Engineer: Which surface does the antibody cover on this target, a rhodanese domain-containing protein from an unclassified Bacteroidota bacterium?

Target sequence: MIYDKIITPLQLKKKIANEDELFIIDTRENTSFLKPIDSAIRLPASKIMEKLDTLPKEKPIILYCSHGVDSFFLMNILITEYGYTDVYSLKSGLEGWHKFIEKGAQ

Starting Fv: VH: QVQLVQSGAEVKKPGASVKVSCKASGYTFTKYLIHWVRQAPGQGLEWMGWIYLRSSFTNFAQIFQGRVTLTRDTSISTAYMDLNRLKSDDTAVYYCARQEVKLGPNRKFGMDVWGAGTTVTVSS VL: DIQMTQSPSSLSASVGDRVTITCQASQDVYSYLNWYQQQPGKAPKLLIYDASKLETGVPSRFSGSGSGTDFTFTISSLQPEDIGTYYCQQAYLVYTFGGGTKLEIK

Predicted structure:
């Protein structure tokens, strides 16, 4: 279900620790002051449809943006229109991730 | 021409349910959210929830969770709002409104086209 | 849910006056903040979206500013047709309206 594809920073941390070949995509149009998640590949949401052939179908894909709004709708489009099944969106985006890392890094 | 046409006024007794429809025309229905917003007599606007018409994914205001169901029928470009266990303080005008889902720069999070509203009266 | 505190609840001003309305969010809503006008007996009309962007067809005397938790809506020179109730609305996935500001011409 699409609701199961919205993942928390804790869930992402666990996926990073436990999954080989996780494909993390920074979908921000303008990379602001916030440092991207380590190992993320930048593919702006406006350009990702032109680059669908570069996205793995066999690997988990994690989409994130600044606040989790654009990546949520992009995940929806990939699943419902393009047949992706292993695509996730990071809840609260990169800001949520940094907040989690700063407070819960233990 | 872009418009949202809502179903007619409803009179209900406490404990009943109501279903309001919102038919879209003049644009690509599934590219949008439909919001439901109500306004009790003499009161301000109260957001109830939205439905993403492509996937049926929904979000609700906390006070409406468990009482409101949002659905759509893409074959007739129509969204629906069901409110159950009606109480007298559910008497209000119920509006539908659209919001385009855009990715990237210049995205808009405003409700740019509104229906005319549906009056629901709940009285004993 | 995020609470929106809108001030003032009512306001009376003369044609030509500068009018200012404020909204405060209980949490950071970034720039996801809209302003609407509702004239008596009519559905609301979008004026400002994304905190500061003017909707198509809206006169330039209307403006919005702010980010985070504090937002301001301004009418630079009040006109007779501007009578109505004004609402702010945060739009971060789960939406909330402010209590409204009833604007009257004296």

Analyst: Mostly a helical face, where hydrophobic V69, F72, F73 and L74 lie among polar D70, N76 and E81. The heavy chain covers much of it, while the light chain meets V69 and the loop residue H67. Numbering runs sequentially along each chain. All structures and binding effects here are predicted from modelled interfaces, not measured.

Engineer: What does heavy L33F/Y52I do, in CDR-H1 and CDR-H2?

Analyst: Computed binding goes down. Heavy F33 lies against target F73 as the leucine did, and heavy I52 keeps the tyrosine's contact with target N76 while adding F73. The contacts don't explain the drop.

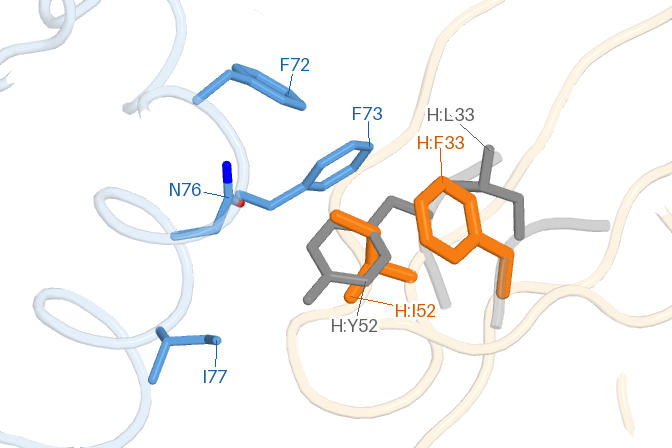
Heavy L33F/Y52I by target F72, F73, N76 and I77, with old side chains gray, new ones orange and target residues blue. These views use one predicted model apiece and draw its polar contacts as dashes; the description keeps to bonds found in a majority of the models.

Engineer: And heavy L33M alone?

Analyst: It is predicted to be tolerated. Flexible methionine takes over the hydrophobic contact with target F73. Elsewhere, heavy R107 loses its salt bridge to target D70 at no evident net cost. The starting sequence remains the working design.

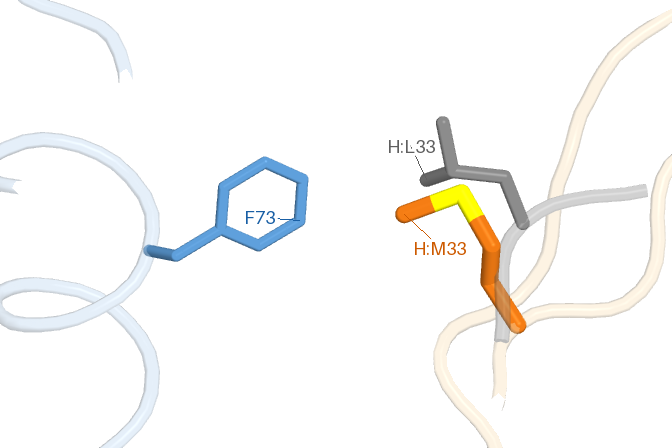
Heavy L33M beside target F73.

Engineer: How about heavy T58L in CDR-H2, with light Y30H/Y92F in CDR-L1 and CDR-L3?

Analyst: That ranks lower. Heavy L58 keeps only the backbone hydrogen bond to target Y3, and light F92 loses the bond to target H67's backbone. Light H30 still hydrogen-bonds to target E95 but no longer packs against it. The missing hydroxyls may matter, though their effects aren't separable.

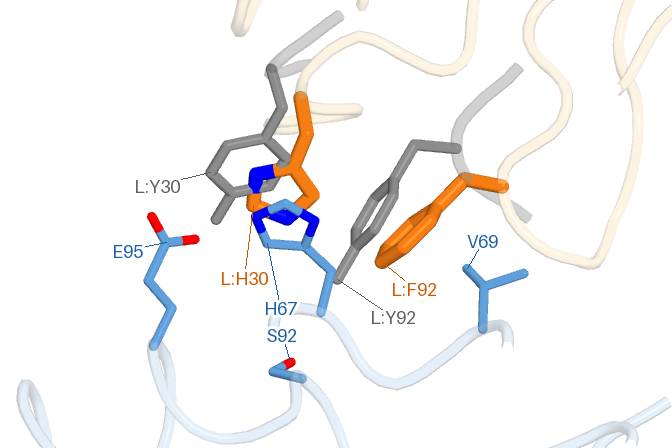
Light Y30H/Y92F with target H67, V69, S92 and E95.

Engineer: What happens with heavy V101R/L103G/P105L, all in CDR-H3?

Analyst: It is predicted to bind worse, and the pose shifts. Heavy R101 stays on target F73, while heavy 105 trades target E29 for D70. Glycine at heavy 103 gives up leucine's packing against target D70 and L74, plausibly leaving hydrophobic surface uncovered.

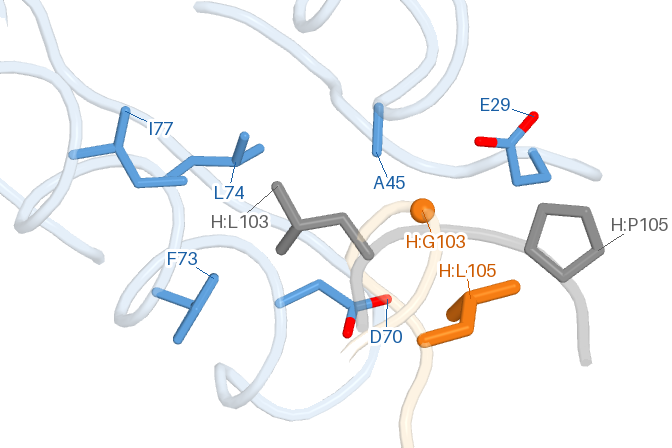
Heavy L103G/P105L near target E29, D70, F73 and L74.

Engineer: What about heavy W50L in CDR-H2, with light Y92L?

Analyst: The ranking is essentially unchanged. Heavy 50 lets go of target F72, and light 92 leaves target H67 while keeping V69. New hydrogen bonds, from heavy R54 to target Y82 and heavy N59 to target Y3, may compensate. Neither aromatic seems indispensable, but the pair isn't carried forward.

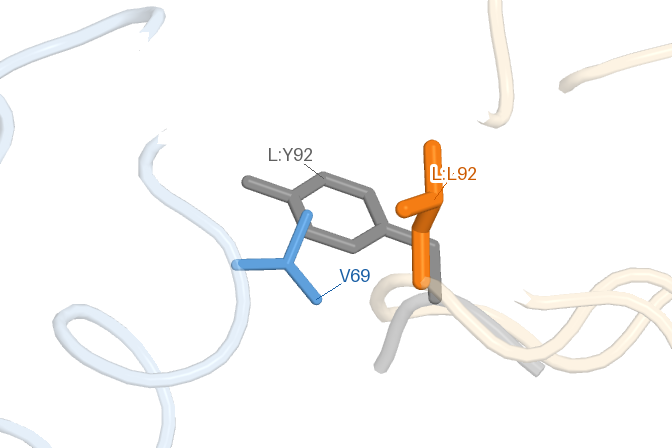
Light Y92L beside target V69, with the old binder laid onto the new pose.

Engineer: And heavy T58R/G104L, in CDR-H2 and CDR-H3?

Analyst: This pair is predicted to be damaging. Arginine loses threonine's hydrogen bonds to target Y3 and only grazes it. Heavy 104 stays at the fringe near target E29, so leucine adds little packing and may restrict a loop that glycine left flexible.

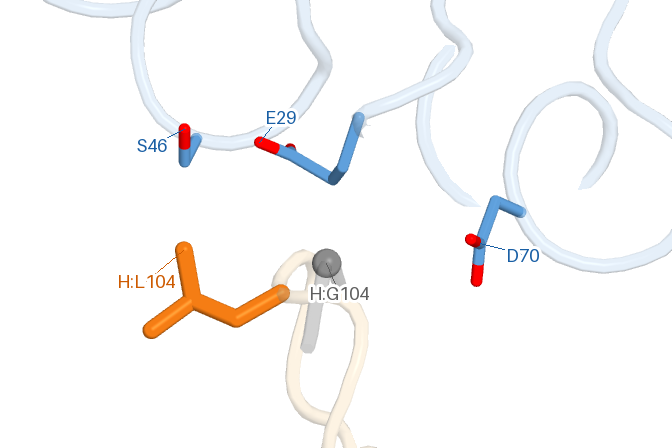
Heavy G104L near target E29, S46 and D70.

Engineer: Where does heavy S55Q/L103S land?

Analyst: Far lower in the ranking. Serine 55 in heavy CDR-H2 had hydrogen-bonded to target N76, and heavy L103 had rested on target D70 and L74. The mutant can't be placed reliably, so its contacts are unknown. Losing hydrophobic bulk at heavy 103 is one possible cause.

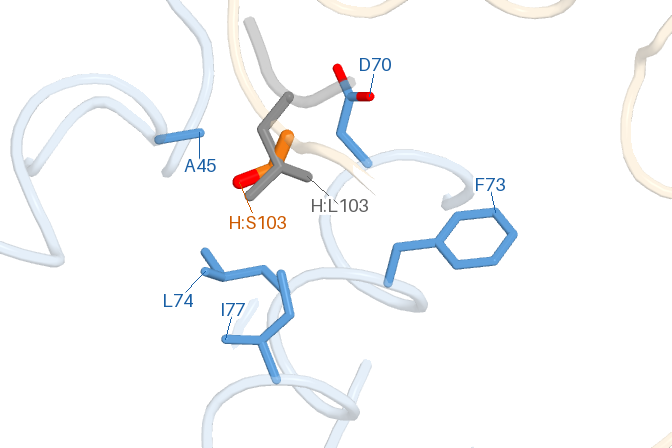
Heavy L103S with target A45, D70, F73, L74 and I77.

Engineer: What of heavy L103Q/F109L, both in CDR-H3, with light Y30L?

Analyst: Computed binding goes down sharply, again without a trustworthy pose. Heavy 103 turns polar, and two rings disappear: heavy F109, which touched target V69, and light Y30, which met target H67 and E95. Any of these could contribute.

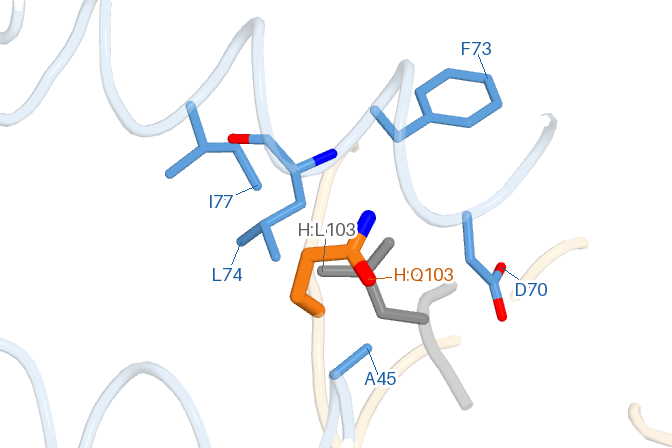
Heavy L103Q with target A45, D70, F73, L74 and I77.

Engineer: And heavy L53A/R107G, in CDR-H2 and CDR-H3?

Analyst: The step is predicted to be neutral. Heavy 53 has no lasting target contact either way. Glycine at heavy 107 removes the packing and salt bridge with target D70, suggesting that this ion pair adds little, as is common for exposed ones. The working design stays.

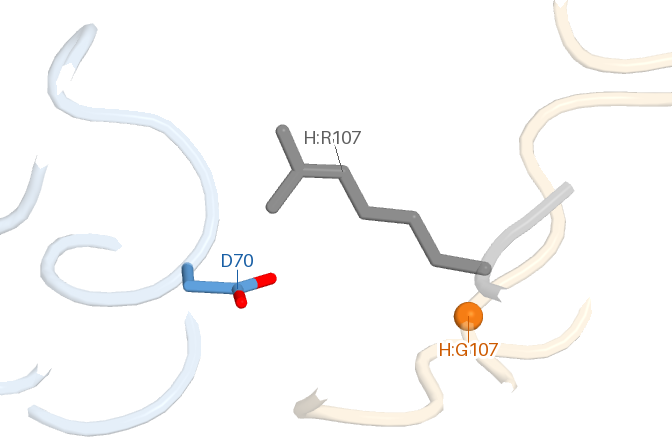
Heavy R107G beside target D70.

Engineer: What does light Y32W do in CDR-L1?

Analyst: It is predicted to bind worse. Tryptophan still packs against target H67 and V69, but tyrosine's hydrogen bond to H67 is gone. A larger ring apparently can't replace a well-placed hydroxyl.

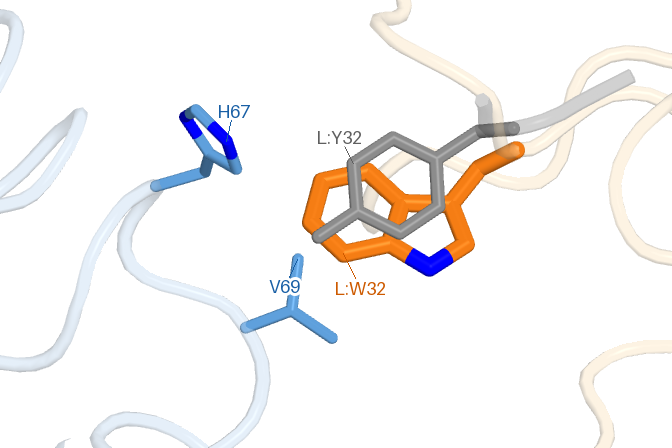
Light Y32W with target H67 and V69.

Engineer: And heavy L103F?

Analyst: Computed binding goes up. Phenylalanine keeps leucine's contacts with target D70 and L74 and extends to A45, F73 and I77. The broad ring probably fills this hydrophobic patch more completely. With only one mutation involved, the credit is clear, and this becomes the working design.

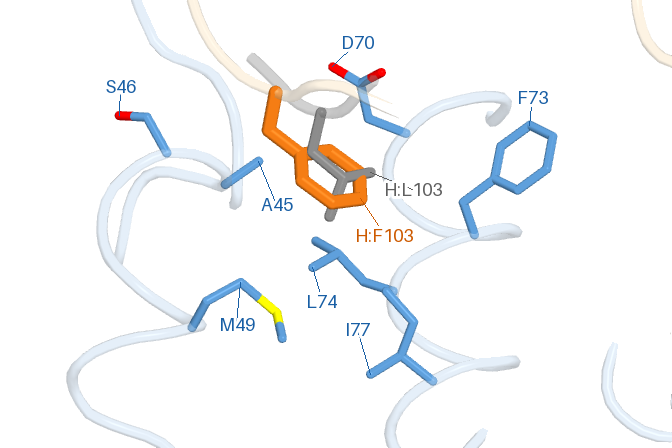
Heavy L103F among target A45, D70, F73, L74 and I77.

Engineer: From there, how does heavy L33T/F103L with light Y32F fare?

Analyst: It ranks lower. Restoring leucine at heavy 103 gives up target F73 and I77, and the smaller heavy T33 only brushes F73. Light F32 keeps its packing but can't hydrogen-bond to target H67. The losses at heavy 103 and light 32 both agree with the single mutations.

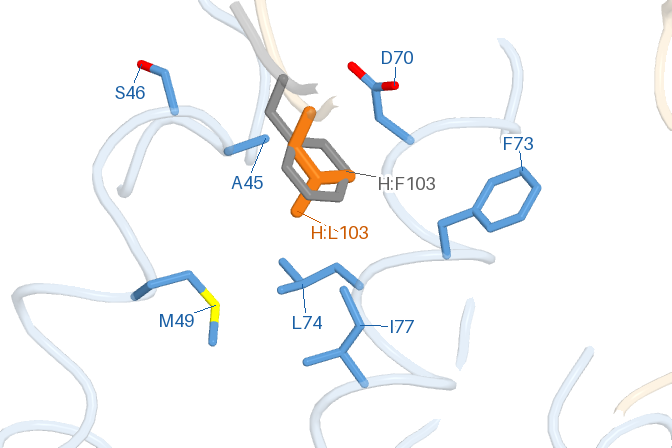
Heavy F103L among target A45, D70, F73, L74 and I77.

Engineer: What about heavy V101L with light Y32L/L93E?

Analyst: The set is predicted to be severely damaging. Heavy 101 stays on target F73, but light L32 loses target H67 and scarcely reaches V69. In CDR-L3, light E93 abandons leucine's contacts with target V69 and F72. A charge probably suits that nonpolar spot poorly, though the blame may be shared.

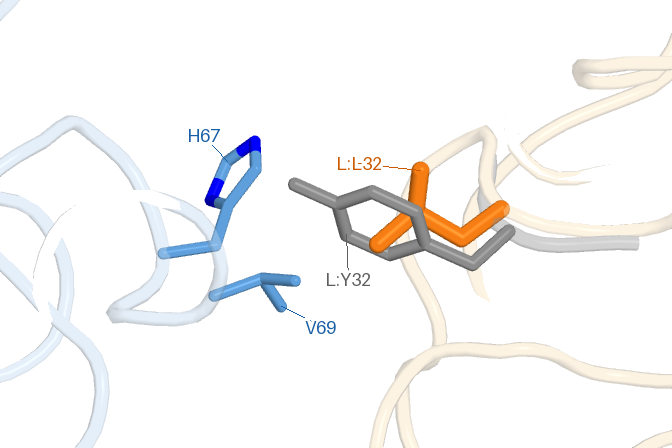
Light Y32L with target H67 and V69.

Engineer: And heavy K31D/Y52R/F109Y, one in each heavy CDR?

Analyst: Together they are predicted to be advantageous. Heavy R52 exchanges tyrosine's packing on target N76 and I77 for a salt bridge to E81. Heavy Y109 keeps target V69, and its new hydroxyl allows a hydrogen bond to D70. Heavy 31 makes no stable contact before or after. The polar pairings are plausible contributors, but neither is isolated. All three mutations join the working design.

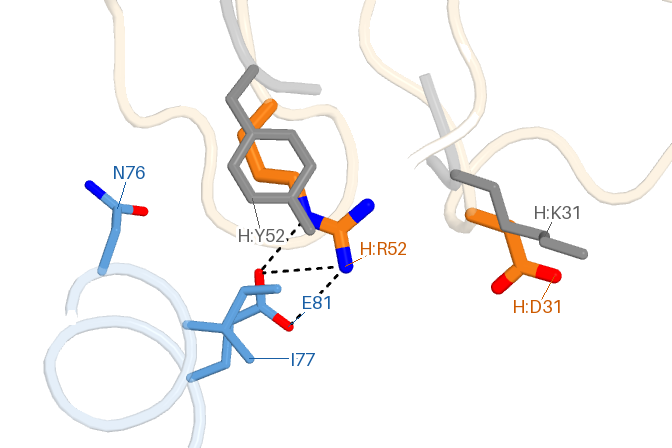
Heavy K31D/Y52R with target N76, I77 and E81.

Engineer: What follows from heavy R52A with light Y92P?

Analyst: It ranks higher, and both are carried forward. Heavy A52 packs against target E81 without the salt bridge. Light P92 leaves target H67, keeps V69 and gains F73. The pose shifts, with heavy R54 hydrogen-bonding through backbone to target E81, and heavy S55 bonding to target T80's backbone. The smaller side chains may let the antibody settle differently.

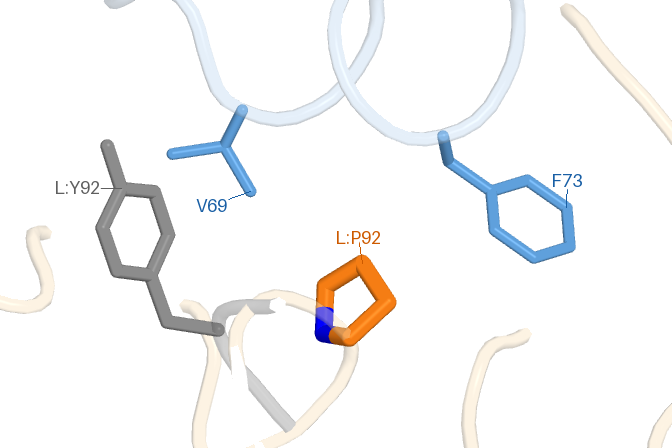
Light Y92P with target V69 and F73, the old binder laid onto the new pose.

Engineer: How does heavy S55R with light Y30H/Y32F compare?

Analyst: It is predicted to bind far worse, and the pose moves. Heavy R55 lies against target E81 and Y82 but loses serine's hydrogen bonds to T80 and E81. Light H30 leaves target H67 and V69 for I6. Light F32 lacks the tyrosine's hydrogen bond, which in the working design now goes to target D70. Losing polar anchors on both chains may explain the fall.

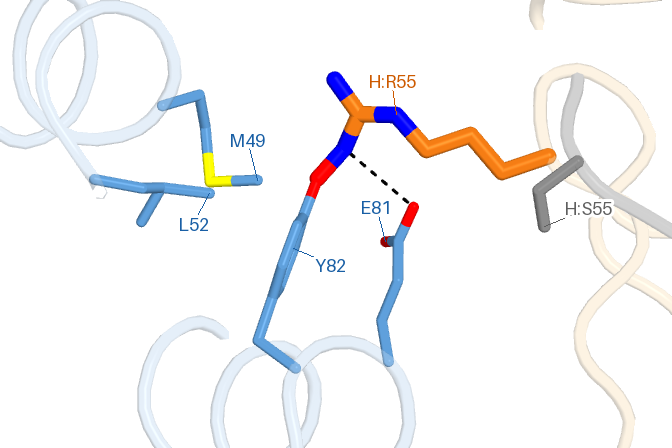
Heavy S55R near target E81 and Y82, with the old binder laid onto the new pose.

Engineer: And heavy F57Q in CDR-H2, with light Y30K?

Analyst: Computed binding holds about level. Glutamine rests on target T80 as phenylalanine did, and lysine keeps target H67 while losing V69. Heavy R54 gains a hydrogen bond to target Y82. Neither ring appears essential in this pose, and the working design is unchanged.

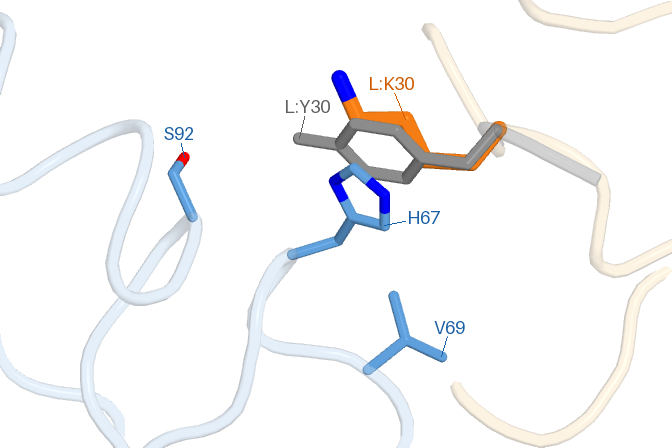
Light Y30K with target H67, V69 and S92.

Engineer: Which design comes out best overall?

Analyst: The one with heavy K31D/Y52A/L103F/F109Y and light Y92P. It ranks far higher than the start, and its interface is predicted with confidence.

Final Fv: VH: QVQLVQSGAEVKKPGASVKVSCKASGYTFTDYLIHWVRQAPGQGLEWMGWIALRSSFTNFAQIFQGRVTLTRDTSISTAYMDLNRLKSDDTAVYYCARQEVKFGPNRKYGMDVWGAGTTVTVSS VL: DIQMTQSPSSLSASVGDRVTITCQASQDVYSYLNWYQQQPGKAPKLLIYDASKLETGVPSRFSGSGSGTDFTFTISSLQPEDIGTYYCQQAPLVYTFGGGTKLEIK

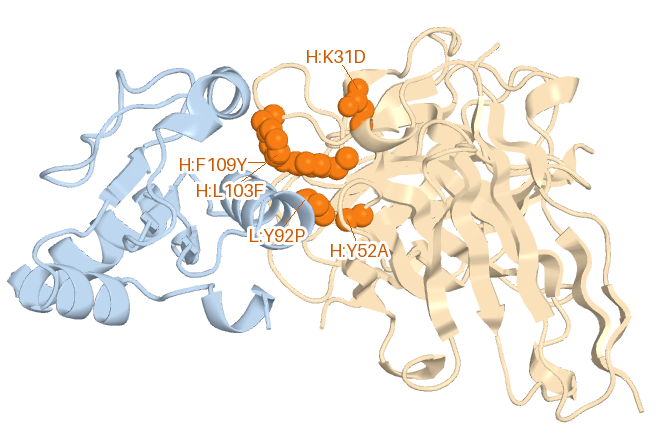
The whole final complex, with the target pale blue, the binder pale orange and side chains that differ from the start as orange spheres.

Engineer: So what does this target want from a binder?

Analyst: Most clearly, the predictions favor a large hydrophobic ring at heavy 103, covering target A45, M49, F73, L74 and I77. They also favor tyrosine at light 32, which in the final pose hydrogen-bonds to target D70, as heavy Y109 does.

Evidence from combined mutations is less direct. It points to nonpolar light P92 and L93 over target V69, F72 and F73, and to small heavy A52 and S55 beside target T80 and E81. The salt bridges from heavy 52 and 107 appear dispensable.

The predictions argue against shrinking heavy 103 or making it polar, and against removing the hydroxyl at light 32. More tentatively, they disfavor enlarging heavy 55, replacing heavy T58 with something bulkier, and putting a negative charge at light 93.